# Working through an antibody Fv against a lysine-rich bacterial protein, one step at a time

## The starting design and how it sits

The target is a CD3324 family protein from the bacterium Terrisporobacter glycolicus; the chain shown may be only one domain of it. The binder is an antibody Fv, with heavy chain (HC) and light chain (LC) variable domains. Both structures and binding effects here are computer predictions, not measurements.

Target sequence: MEGGYIYIPKKNKKSWGENTNTKNELKKRNEEILIKYSGGISVKDLANEYYLTQSSIRRIIRSLKK

Starting design: VH: QVQLQESGPGLVKPSETLSLTCTVSGGSGFLSKSILGWIRQPPGKGLEWIGSIYFRRITVYNPSLKSRVTISVDTSKNQFSLKMNSMTAADTAVYYCARLGYFSIDDPFDPEDEQDNYWGQGTLVTVSS VL: QSALTQPPSVSGAPGQRVAISCTGSSANSRAPGNVHWYQQLPRTAPKLLIYGNSNRASGVPDRFSGSQSGTSASLVITGLQPEDEADYFCQSFESSGPQEVFGTGTKVTVL

In silico complex, binder last:
């Protein structure tokens, strides 16, 4: 049925050389998440956009607000 | 109970640097728990966002002003500041400091994510020879 | 410079309804993100009225309401009173910048 929602996670593996996230890349991603959250984007929408669980999004935000 | 107050010179010469300070009174740890911004309003015109600092860590600037703007925080004085280089007559405006930020309410998880908004009274900065 | 589009002015008699639109200038098919509304009385700082499209800030009377539909947001004032004569601004966050964007402003006149 085409009208039903099927969760199809986007592939989050990268080509060779992209199979790892550097500390700098993770820092930038997490700062983006905080900024978007502070602009009113919900935890649910952030989890969907970044392919993370809502729990992970909350943990990232709490960690950076310290 | 929290109050914000702008301070700094009301007159700046063309090409000089504007330095403004926002002093926060009341509220323990306000600077580290807030998104703080500078907004300006030319006389008789609308509001223009200059930039914000998020939780005293991350600064974001209006792209059209980014090259000449710096926002910084001094937590020991409960202050945050605006520095804007290369002032021209077009920069004449009332400058406001404010606490901004509007967290989603459909998933409230941090009680310190208040929806309250605080503005200083504004300070007129005139750029004139 | 990005700006959200608002009508320059609207007017109404006391007790009437006025509505102010706020439209994103971005070509994306979505409305501006969460939209916030400010009242600015003459020679004062802006005061938050509505946040997150439709939530009234503390102390804001029921006659102020906000909504968002399609590519625009709306502030509605019912039961218009003389003290509502002010400038009104919308604001949203644009994640692509990231940046805060204010509307062009609307003067409300009470006739």
């Amino acid at each position: 049925m085409e009208g039903g929602y099927i969760y199809i996670p986007k592939k989050n593996k990268k080509s060779w050389g992209e199979n790892t996230n550097t500390k700098n890349e993770l820092k930038k991603r997490n700062e983006e998440i905080l900024i978007k959250y502070s602009g009113g984007i919900s935890v649910k929408d952030l989890a969907n956009e970044y392919y993370l669980t809502q729990s992970s999004i909350r943990r990232i935000i709490r960690s950076l607000k310290k | 109970q929290v109050q914000l107050q702008e301070s700094g010179p009301g007159l700046v010469k063309p090409s000089e640097t504007l330095s403004l300070t926002c002093t926060v009174s009341g509220g323990s740890g306000f600077l580290s728990k807030s998104i703080l911004g500078w907004i300006r309003q030319p006389p008789g015109k609308g509001l223009e966002w200059i930039g914000s600092i998020y939780f005293r860590r991350i600064t974001v600037y209006n792209p059209s002003l980014k090259s000449r703007v710096t926002i910084s925080v001094d937590t020991s004085k409960n202050q945050f500041s605006l520095k804007m280089n290369s002032m021209t007559a077009a920069d004449t405006a009332v400058y406001y400091c404010a606490r901004l930020g509007y967290f989603s309410i459909d998933d409230p998880f941090d009680p310190e994510d208040e929806q309250d908004n605080y503005w200083g009274q504004g300070t007129l900065v005139t750029v004139s020879s | 410079q990005s700006a959200l589009t608002q009508p320059p002015s609207v007017s109404g008699a006391p007790g009437q309804r006025v509505a102010i639109s706020c439209t994103g200038s971005s070509a994306n098919s979505r409305a501006p993100g969460n939209v916030h509304w400010y009242q600015q009385l003459p020679r004062t700082a802006p005061k938050l009225l509505i946040y997150g499209n439709s939530n009234r800030a503390s102390g804001v009377p029921d006659r102020f309401s906000g909504s968002q539909s399609g590519t625009s947001a709306s502030l509605v004032i019912t039961g218009l009173q003389p003290e509502d004569e002010a400038d009104y601004f919308c604001q949203s966050f644009e994640s692509s910048g990231p940046q805060e964007v204010f509307g062009t402003g609307t003067k409300v006149t009470v006739l």

Numbering simply runs along each chain, so it won't match the usual antibody schemes. The binder sat on two stretches of the target: Glu31 to Ile41, and Arg58 to Lys66 near the end of the chain. HC Tyr54, Phe55 and Ile58 packed against the first stretch, around Leu34, Ile35 and Ser38, with Phe55 also reaching target Lys65. The third heavy-chain loop lay between the two stretches, with Phe103 and Phe109 on target Tyr37 and with Asp110 and Asp113 in salt bridges to target Lys65. The light chain added Phe93 and Pro98 near target Ile35.

Each step below changed the current best design, which I'll call the template. A mutation was carried forward only if it was predicted to strengthen binding.

## Around target Ile35 and Tyr37

Step 1 was HC Tyr54→Trp + HC Phe103→Leu. In the template, Tyr54 packed on target Ile35 and Ser38, while Phe103 packed on target Tyr37 and Ser38. The pair was predicted to weaken binding greatly, so the template stood. The model gave no pose trustworthy enough to read new contacts from, and the contacts therefore can't say which change did the harm.

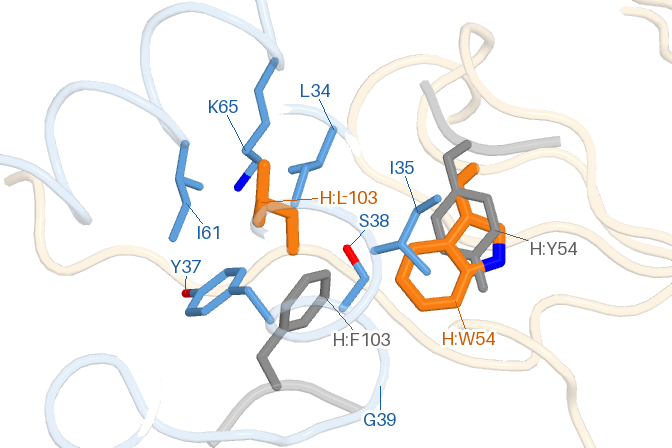
Close-up of HC Tyr54→Trp and HC Phe103→Leu, laid onto the earlier pose, with target Ile35, Tyr37, Ser38 and Lys65 among the residues drawn; old side chains are gray, new ones orange and target residues blue. Throughout, dashed lines are the polar contacts of just the one model drawn; the description keeps to bonds found in a majority of the models.

Step 2 was HC Phe109→Asn. Phe109 had the broadest set of contacts in the third heavy-chain loop, packing on target Tyr37, Val43, Arg58, Ile61 and Arg62. The mutation was predicted to weaken binding and was dropped. Asn109 held no steady contact with the target. Nearby, HC Phe103 picked up packing on target Lys65 as HC Phe55 lost it. Asparagine is small and polar, so it probably couldn't replace the ring's hydrophobic surface.

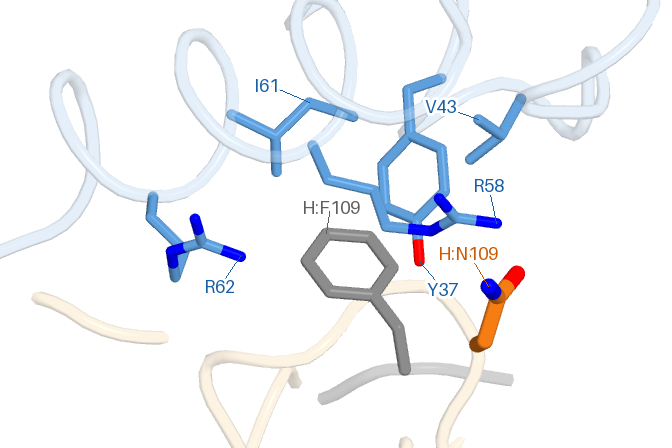
Close-up of HC Phe109→Asn with target Tyr37, Val43, Arg58, Ile61 and Arg62.

Step 3 was HC Arg57→Asn + LC Phe93→Tyr. The Arg57 side chain hydrogen-bonded to the backbone of target Leu64 and Lys66, and LC Phe93 packed on target Ile35, Lys36 and Gly39. Together the mutations were predicted to weaken binding, leaving the template as it was. The pose shifted: Asn57 lost its target contacts, and Tyr93 kept Lys36 and Gly39 but not Ile35. HC Ile58 and LC Pro98 also came off Ile35, despite new contacts from HC Phe103 to Lys65 and from LC Asn34 to Gly39. Asparagine is shorter than arginine and may not have reached the target, though the pair can't be split.

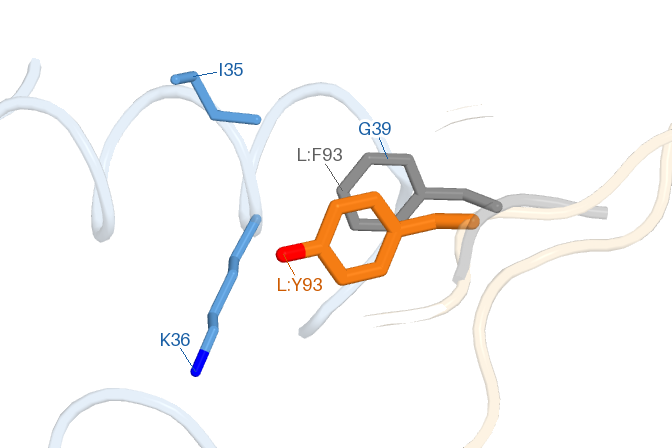
Close-up of LC Phe93→Tyr with target Ile35, Lys36 and Gly39.

Step 4 was HC Tyr102→Gly + HC Phe109→Gly. Tyr102 shared backbone-to-backbone hydrogen bonds with target Ser38 and Gly40, and Phe109 had the same wide packing as before. This pair was also predicted to weaken binding, and it was not kept. The pose shifted and neither glycine held a steady contact. Glycine has no side chain to pack with, which likely explains the gap at 109, but the two shares of the predicted loss remain unknown.

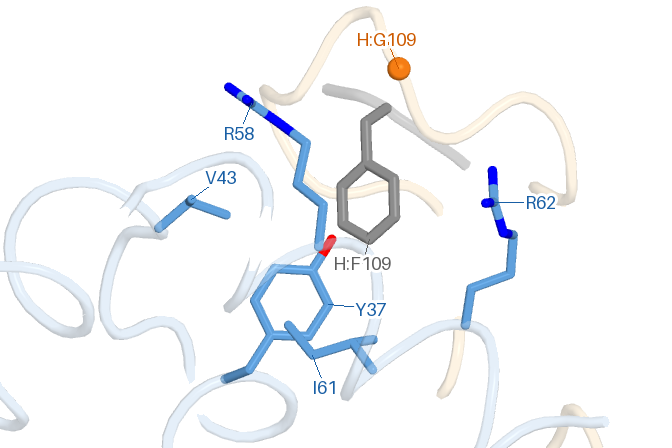
Close-up of HC Phe109→Gly with target Tyr37, Val43, Arg58, Ile61 and Arg62.

## Around target Lys65

Step 5 was HC Phe103→Leu on its own. Phe103 packed on target Tyr37 and Ser38. The mutation was predicted to strengthen binding, and it became part of the template. Leu103 packed on target Tyr37 and Lys65, and its backbone gained a hydrogen bond to Lys65. Leucine is smaller but still hydrophobic, which may have suited this spot better than a ring. The result also sheds light on step 1: Leu103 alone was predicted to help the same template, so the trouble there points to Trp54.

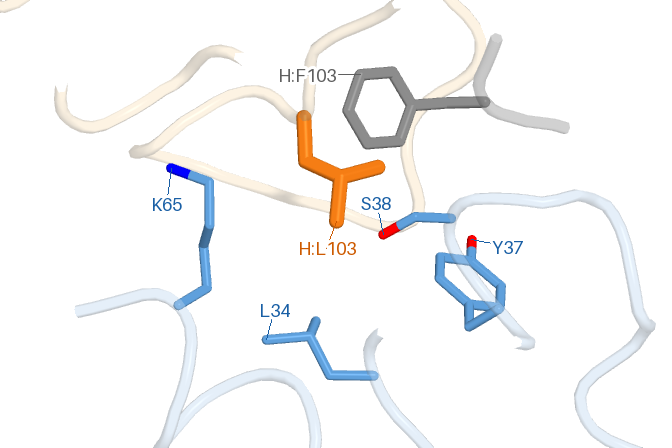
Close-up of HC Phe103→Leu, with the old binder laid onto the new pose, and target Leu34, Tyr37, Ser38 and Lys65.

Step 6 was HC Tyr54→Phe + HC Pro108→Ser. Tyr54 still packed on target Ile35 and Ser38; Pro108 packed on target Ile61, and its backbone hydrogen-bonded to target Tyr37. The combination was predicted to weaken binding greatly, so the Leu103 template continued. Once more the modelled pose was too uncertain to interpret, and nothing in it explains the result or separates the two mutations.

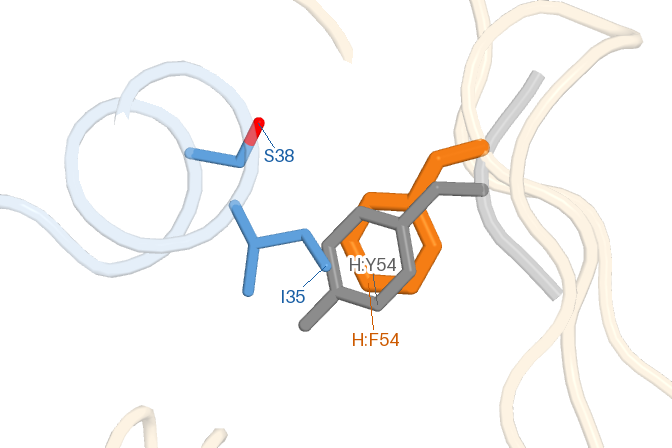
Close-up of HC Tyr54→Phe with target Ile35 and Ser38.

Step 7 was HC Ile105→Glu + LC Pro98→Leu. Ile105 made only marginal contact with target Lys65, while LC Pro98 packed on target Ile35. The pair was predicted to strengthen binding, and both mutations entered the template. Glu105 stayed just as marginal at Lys65, whereas LC Leu98 now packed on target Glu32 and Lys36. Glutamate's negative charge plausibly suits a lysine, but the clearer contact change was in the light chain. Neither mutation can claim the credit alone.

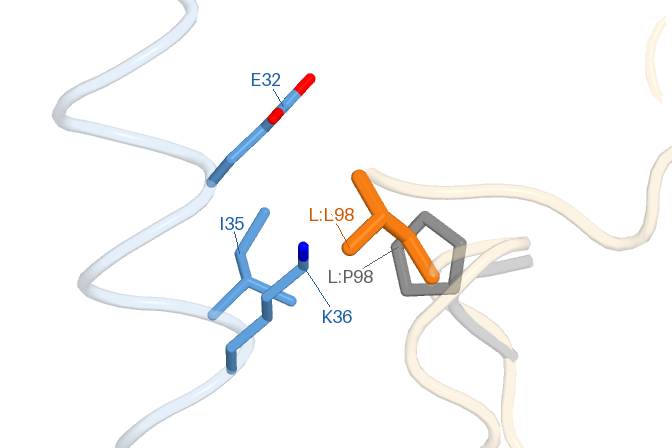
Close-up of LC Pro98→Leu with target Glu32, Ile35 and Lys36.

Step 8 was HC Ser104→Lys. Ser104 lay at the fringe of the interface, near target Lys65. The mutation was predicted to weaken binding greatly and went no further. Lys104 had the same slight contact with Lys65 as the serine. The likely reason is charge: a second positive group had been placed beside one the target already has.

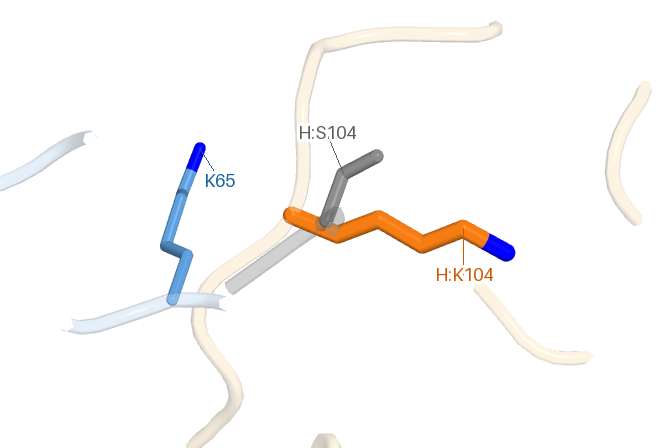
Close-up of HC Ser104→Lys with target Lys65.

Step 9 was HC Pro111→Asp. Pro111 had no steady contact with the target. Binding was predicted to stay about the same, and the template kept its proline. Asp111 made no steady contact either, which fits a position that seems to have little direct part in the interface.

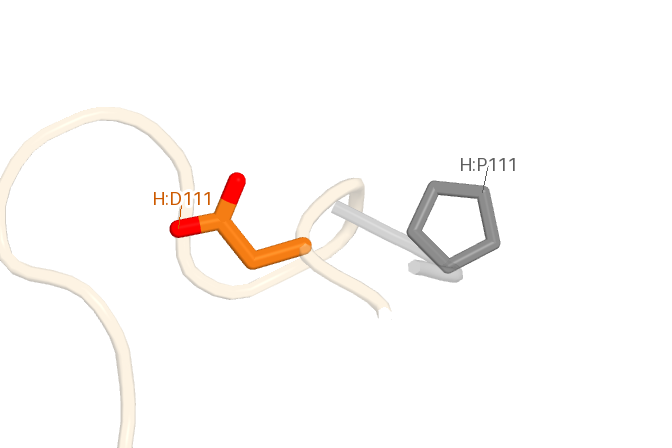
Close-up of HC Pro111→Asp, with the old binder laid onto the new pose; no target residue is close enough to be drawn.

## The far end of the third heavy-chain loop

Step 10 was HC Pro108→Ala. Pro108 offered its backbone hydrogen bond to target Tyr37 and its packing on target Ile61. The mutation was predicted to weaken binding greatly, and proline stayed in the template. Ala108 kept only a slight contact with Tyr37, and neighbouring HC Phe109 lost its packing on target Val43, Arg58 and Ile61. A new salt bridge from HC Asp107 to target Lys65 evidently didn't make up for this in the prediction. Proline is more rigid than alanine, so the swap may have loosened the loop that presents Phe109.

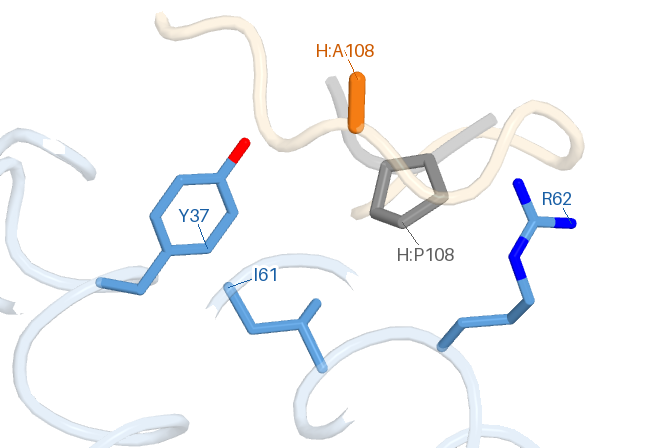
Close-up of HC Pro108→Ala with target Tyr37, Ile61 and Arg62.

Step 11 was HC Leu103→Asn + HC Glu105→Met. Leu103 packed on target Tyr37 and Lys65 and hydrogen-bonded to Lys65 through its backbone; Glu105 had its marginal contact with Lys65. The two were predicted to weaken binding, and the template was unchanged. In a shifted pose, Asn103 only grazed Lys65 and Met105 had no steady contact. HC Pro108 lost both its contacts, and HC Phe109 came away from Tyr37. Polar asparagine is probably a poor stand-in for leucine's packing, but Met105 may share the blame.

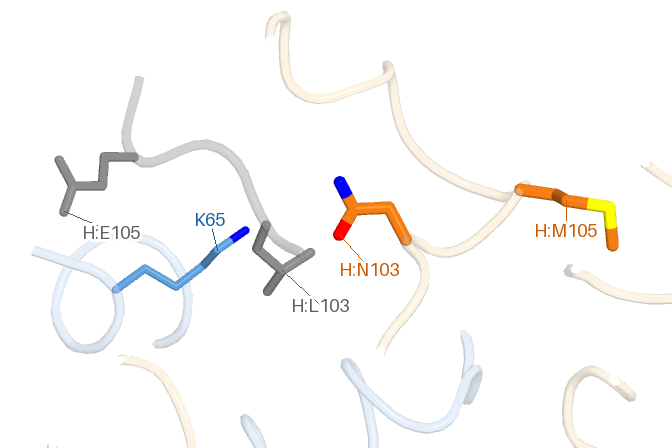
Close-up of HC Leu103→Asn and HC Glu105→Met, with the old binder laid onto the new pose, and target Lys65.

Step 12 was HC Ser104→Lys + HC Phe109→Gly. Ser104 was marginal at target Lys65, and Phe109 still packed on target Tyr37, Val43, Arg58, Ile61 and Arg62. The pair was predicted to weaken binding and was set aside. Lys104 gained a backbone hydrogen bond to Lys65, but Gly109 had no steady contact. HC Phe55 lost its packing on Lys65, and HC Leu103 its backbone hydrogen bond there. The missing ring at 109 probably mattered, although Lys104 had already been predicted to do harm by itself.

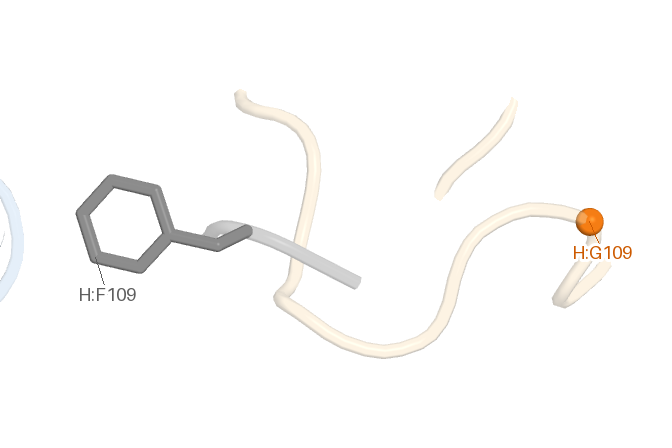
Close-up of HC Phe109→Gly, with the old binder laid onto the new pose; no target residue is close enough to be drawn.

## The second heavy-chain loop and its neighbours

Step 13 was HC Phe55→Leu. Phe55 packed on target Leu34 and Lys65. The mutation was predicted to weaken binding, so phenylalanine remained. Leu55 packed on the same two residues, and HC Ser104 even gained a backbone hydrogen bond to Lys65, so the contacts don't explain the result. Leucine's smaller, non-aromatic side chain may simply have covered less.

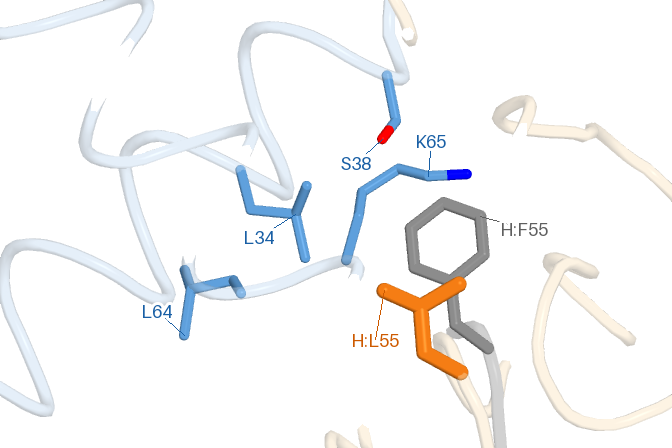
Close-up of HC Phe55→Leu with target Leu34, Ser38, Leu64 and Lys65.

Step 14 was HC Arg57→Met + HC Phe109→Asn. In this template the Arg57 side chain hydrogen-bonded to the backbone of target Leu64, and Phe109 kept its wide packing. Together the mutations were predicted to weaken binding greatly and were rejected. Met57 packed on Leu64, Asn109 held nothing steadily, and HC Pro108 lost its packing on target Ile61. Methionine's side chain can't replace arginine's hydrogen bond, but Asn109 had already looked harmful alone in step 2, so the share due to 57 is unclear.

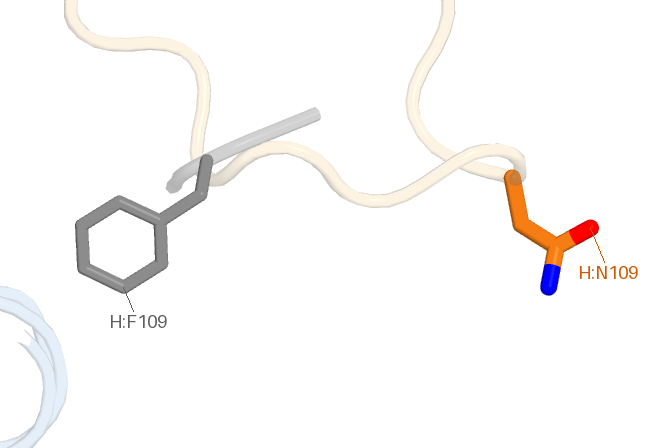
Close-up of HC Phe109→Asn, with the old binder laid onto the new pose; no target residue is close enough to be drawn.

Step 15 was HC Ile35→Leu + LC Gly33→Asn. Both old residues were marginal, Ile35 at target Ser38 and LC Gly33 at target Gly39. The pair was predicted to weaken binding, and the template held. Leu35 was as marginal as before, and LC Asn33 had no steady contact. Meanwhile, the side chains of HC Arg57 and LC Asn34 gained hydrogen bonds to the backbone of target Lys66 and Gly39. These contacts give no reason for the predicted loss.

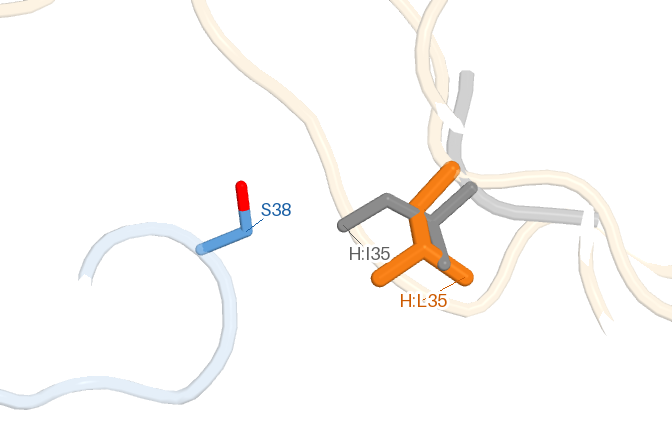
Close-up of HC Ile35→Leu with target Ser38.

Step 16 was HC Leu103→Gly. Leu103 supplied packing on target Tyr37 and Lys65 and a backbone hydrogen bond to Lys65. The mutation was predicted to weaken binding, and leucine was retained. Gly103 had no steady contact, HC Arg57 lost its hydrogen bond to Leu64, and HC Pro108 lost both its contacts, against one new hydrogen bond from HC Asp107 to Tyr37. With no side chain, glycine probably gave up the packing that leucine had provided.

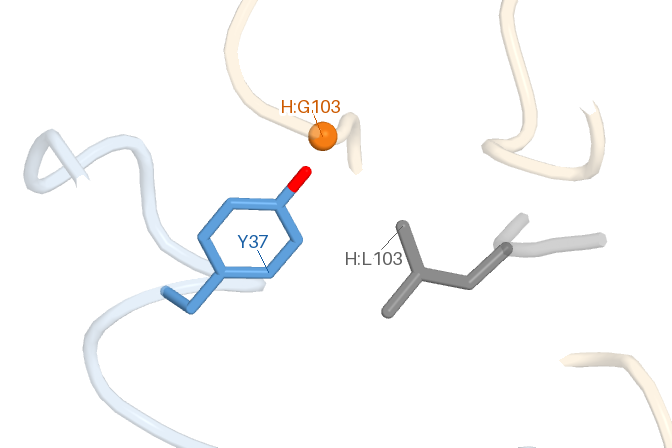
Close-up of HC Leu103→Gly, with the old binder laid onto the new pose, and target Tyr37.

Step 17 was HC Tyr54→Leu + HC Phe109→Gln. Tyr54 packed on target Ile35 and Ser38, and Phe109 on its usual five residues. The pair was predicted to weaken binding and was not adopted. Leu54 packed on target Leu34, Ile35 and Ser38, while Gln109 kept only a backbone hydrogen bond to Tyr37. HC Ile58, HC Pro108 and LC Phe93 each gained a packing contact, but HC Leu103 lost its backbone hydrogen bond to Lys65. Polar glutamine probably couldn't restore the ring's packing, though Leu54 can't be cleared.

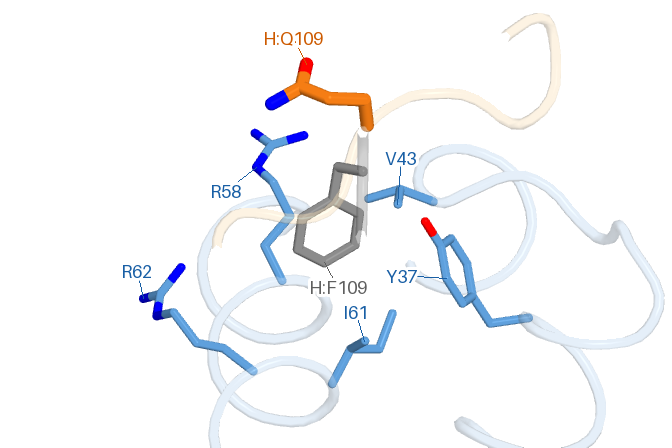
Close-up of HC Phe109→Gln with target Tyr37, Val43, Arg58, Ile61 and Arg62.

## The final design

The best design overall was the template from step 7, carrying HC Phe103→Leu, HC Ile105→Glu and LC Pro98→Leu. It was predicted to bind far more strongly than the start, with moderate confidence in the modelled interface.

Final design: VH: QVQLQESGPGLVKPSETLSLTCTVSGGSGFLSKSILGWIRQPPGKGLEWIGSIYFRRITVYNPSLKSRVTISVDTSKNQFSLKMNSMTAADTAVYYCARLGYLSEDDPFDPEDEQDNYWGQGTLVTVSS VL: QSALTQPPSVSGAPGQRVAISCTGSSANSRAPGNVHWYQQLPRTAPKLLIYGNSNRASGVPDRFSGSQSGTSASLVITGLQPEDEADYFCQSFESSGLQEVFGTGTKVTVL

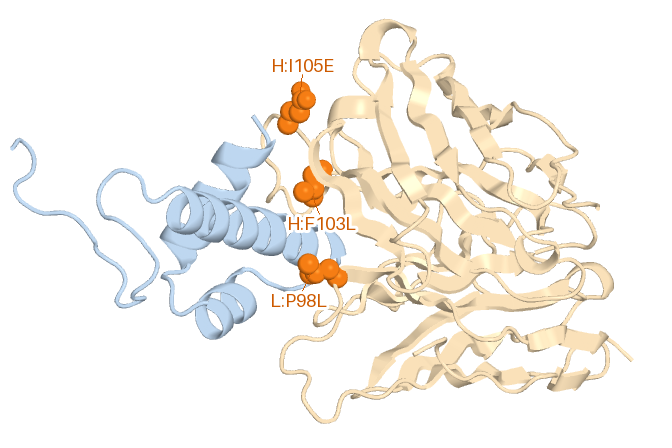
The whole final complex, with the target in pale blue, the binder in pale orange and the side chains that differ from the start as orange spheres.

## What this target wants from a binder

The predictions favor a hydrophobic core with a large aromatic at HC 109, set against target Tyr37, Val43, Arg58, Ile61 and Arg62. Asparagine there was predicted to weaken binding by itself, and glycine and glutamine did no better in pairs. HC 103 favors leucine: it outdid phenylalanine, and glycine was predicted to be worse. HC Pro108 looks worth keeping, both for its own contacts and for its apparent support of Phe109.

In the second heavy-chain loop, phenylalanine is favored over leucine at 55. Tyrosine at 54 is the safest choice, with the clearest warning against tryptophan. Arginine at 57 can hydrogen-bond to the target's backbone near Leu64, but its replacements were only tried alongside other mutations, so its importance is likely rather than shown.

Near target Lys65, avoid adding positive charge, as Lys104 showed in the predictions. Glutamate at HC 105 and leucine at LC 98 are a favorable pair whose separate effects are unknown. LC Phe93 packs well in the model, but its only replacement came with a change at Arg57. HC 111 seems tolerant, so it offers little to gain. Finally, a new hydrogen bond or salt bridge at the edge did not reliably offset lost packing in the core.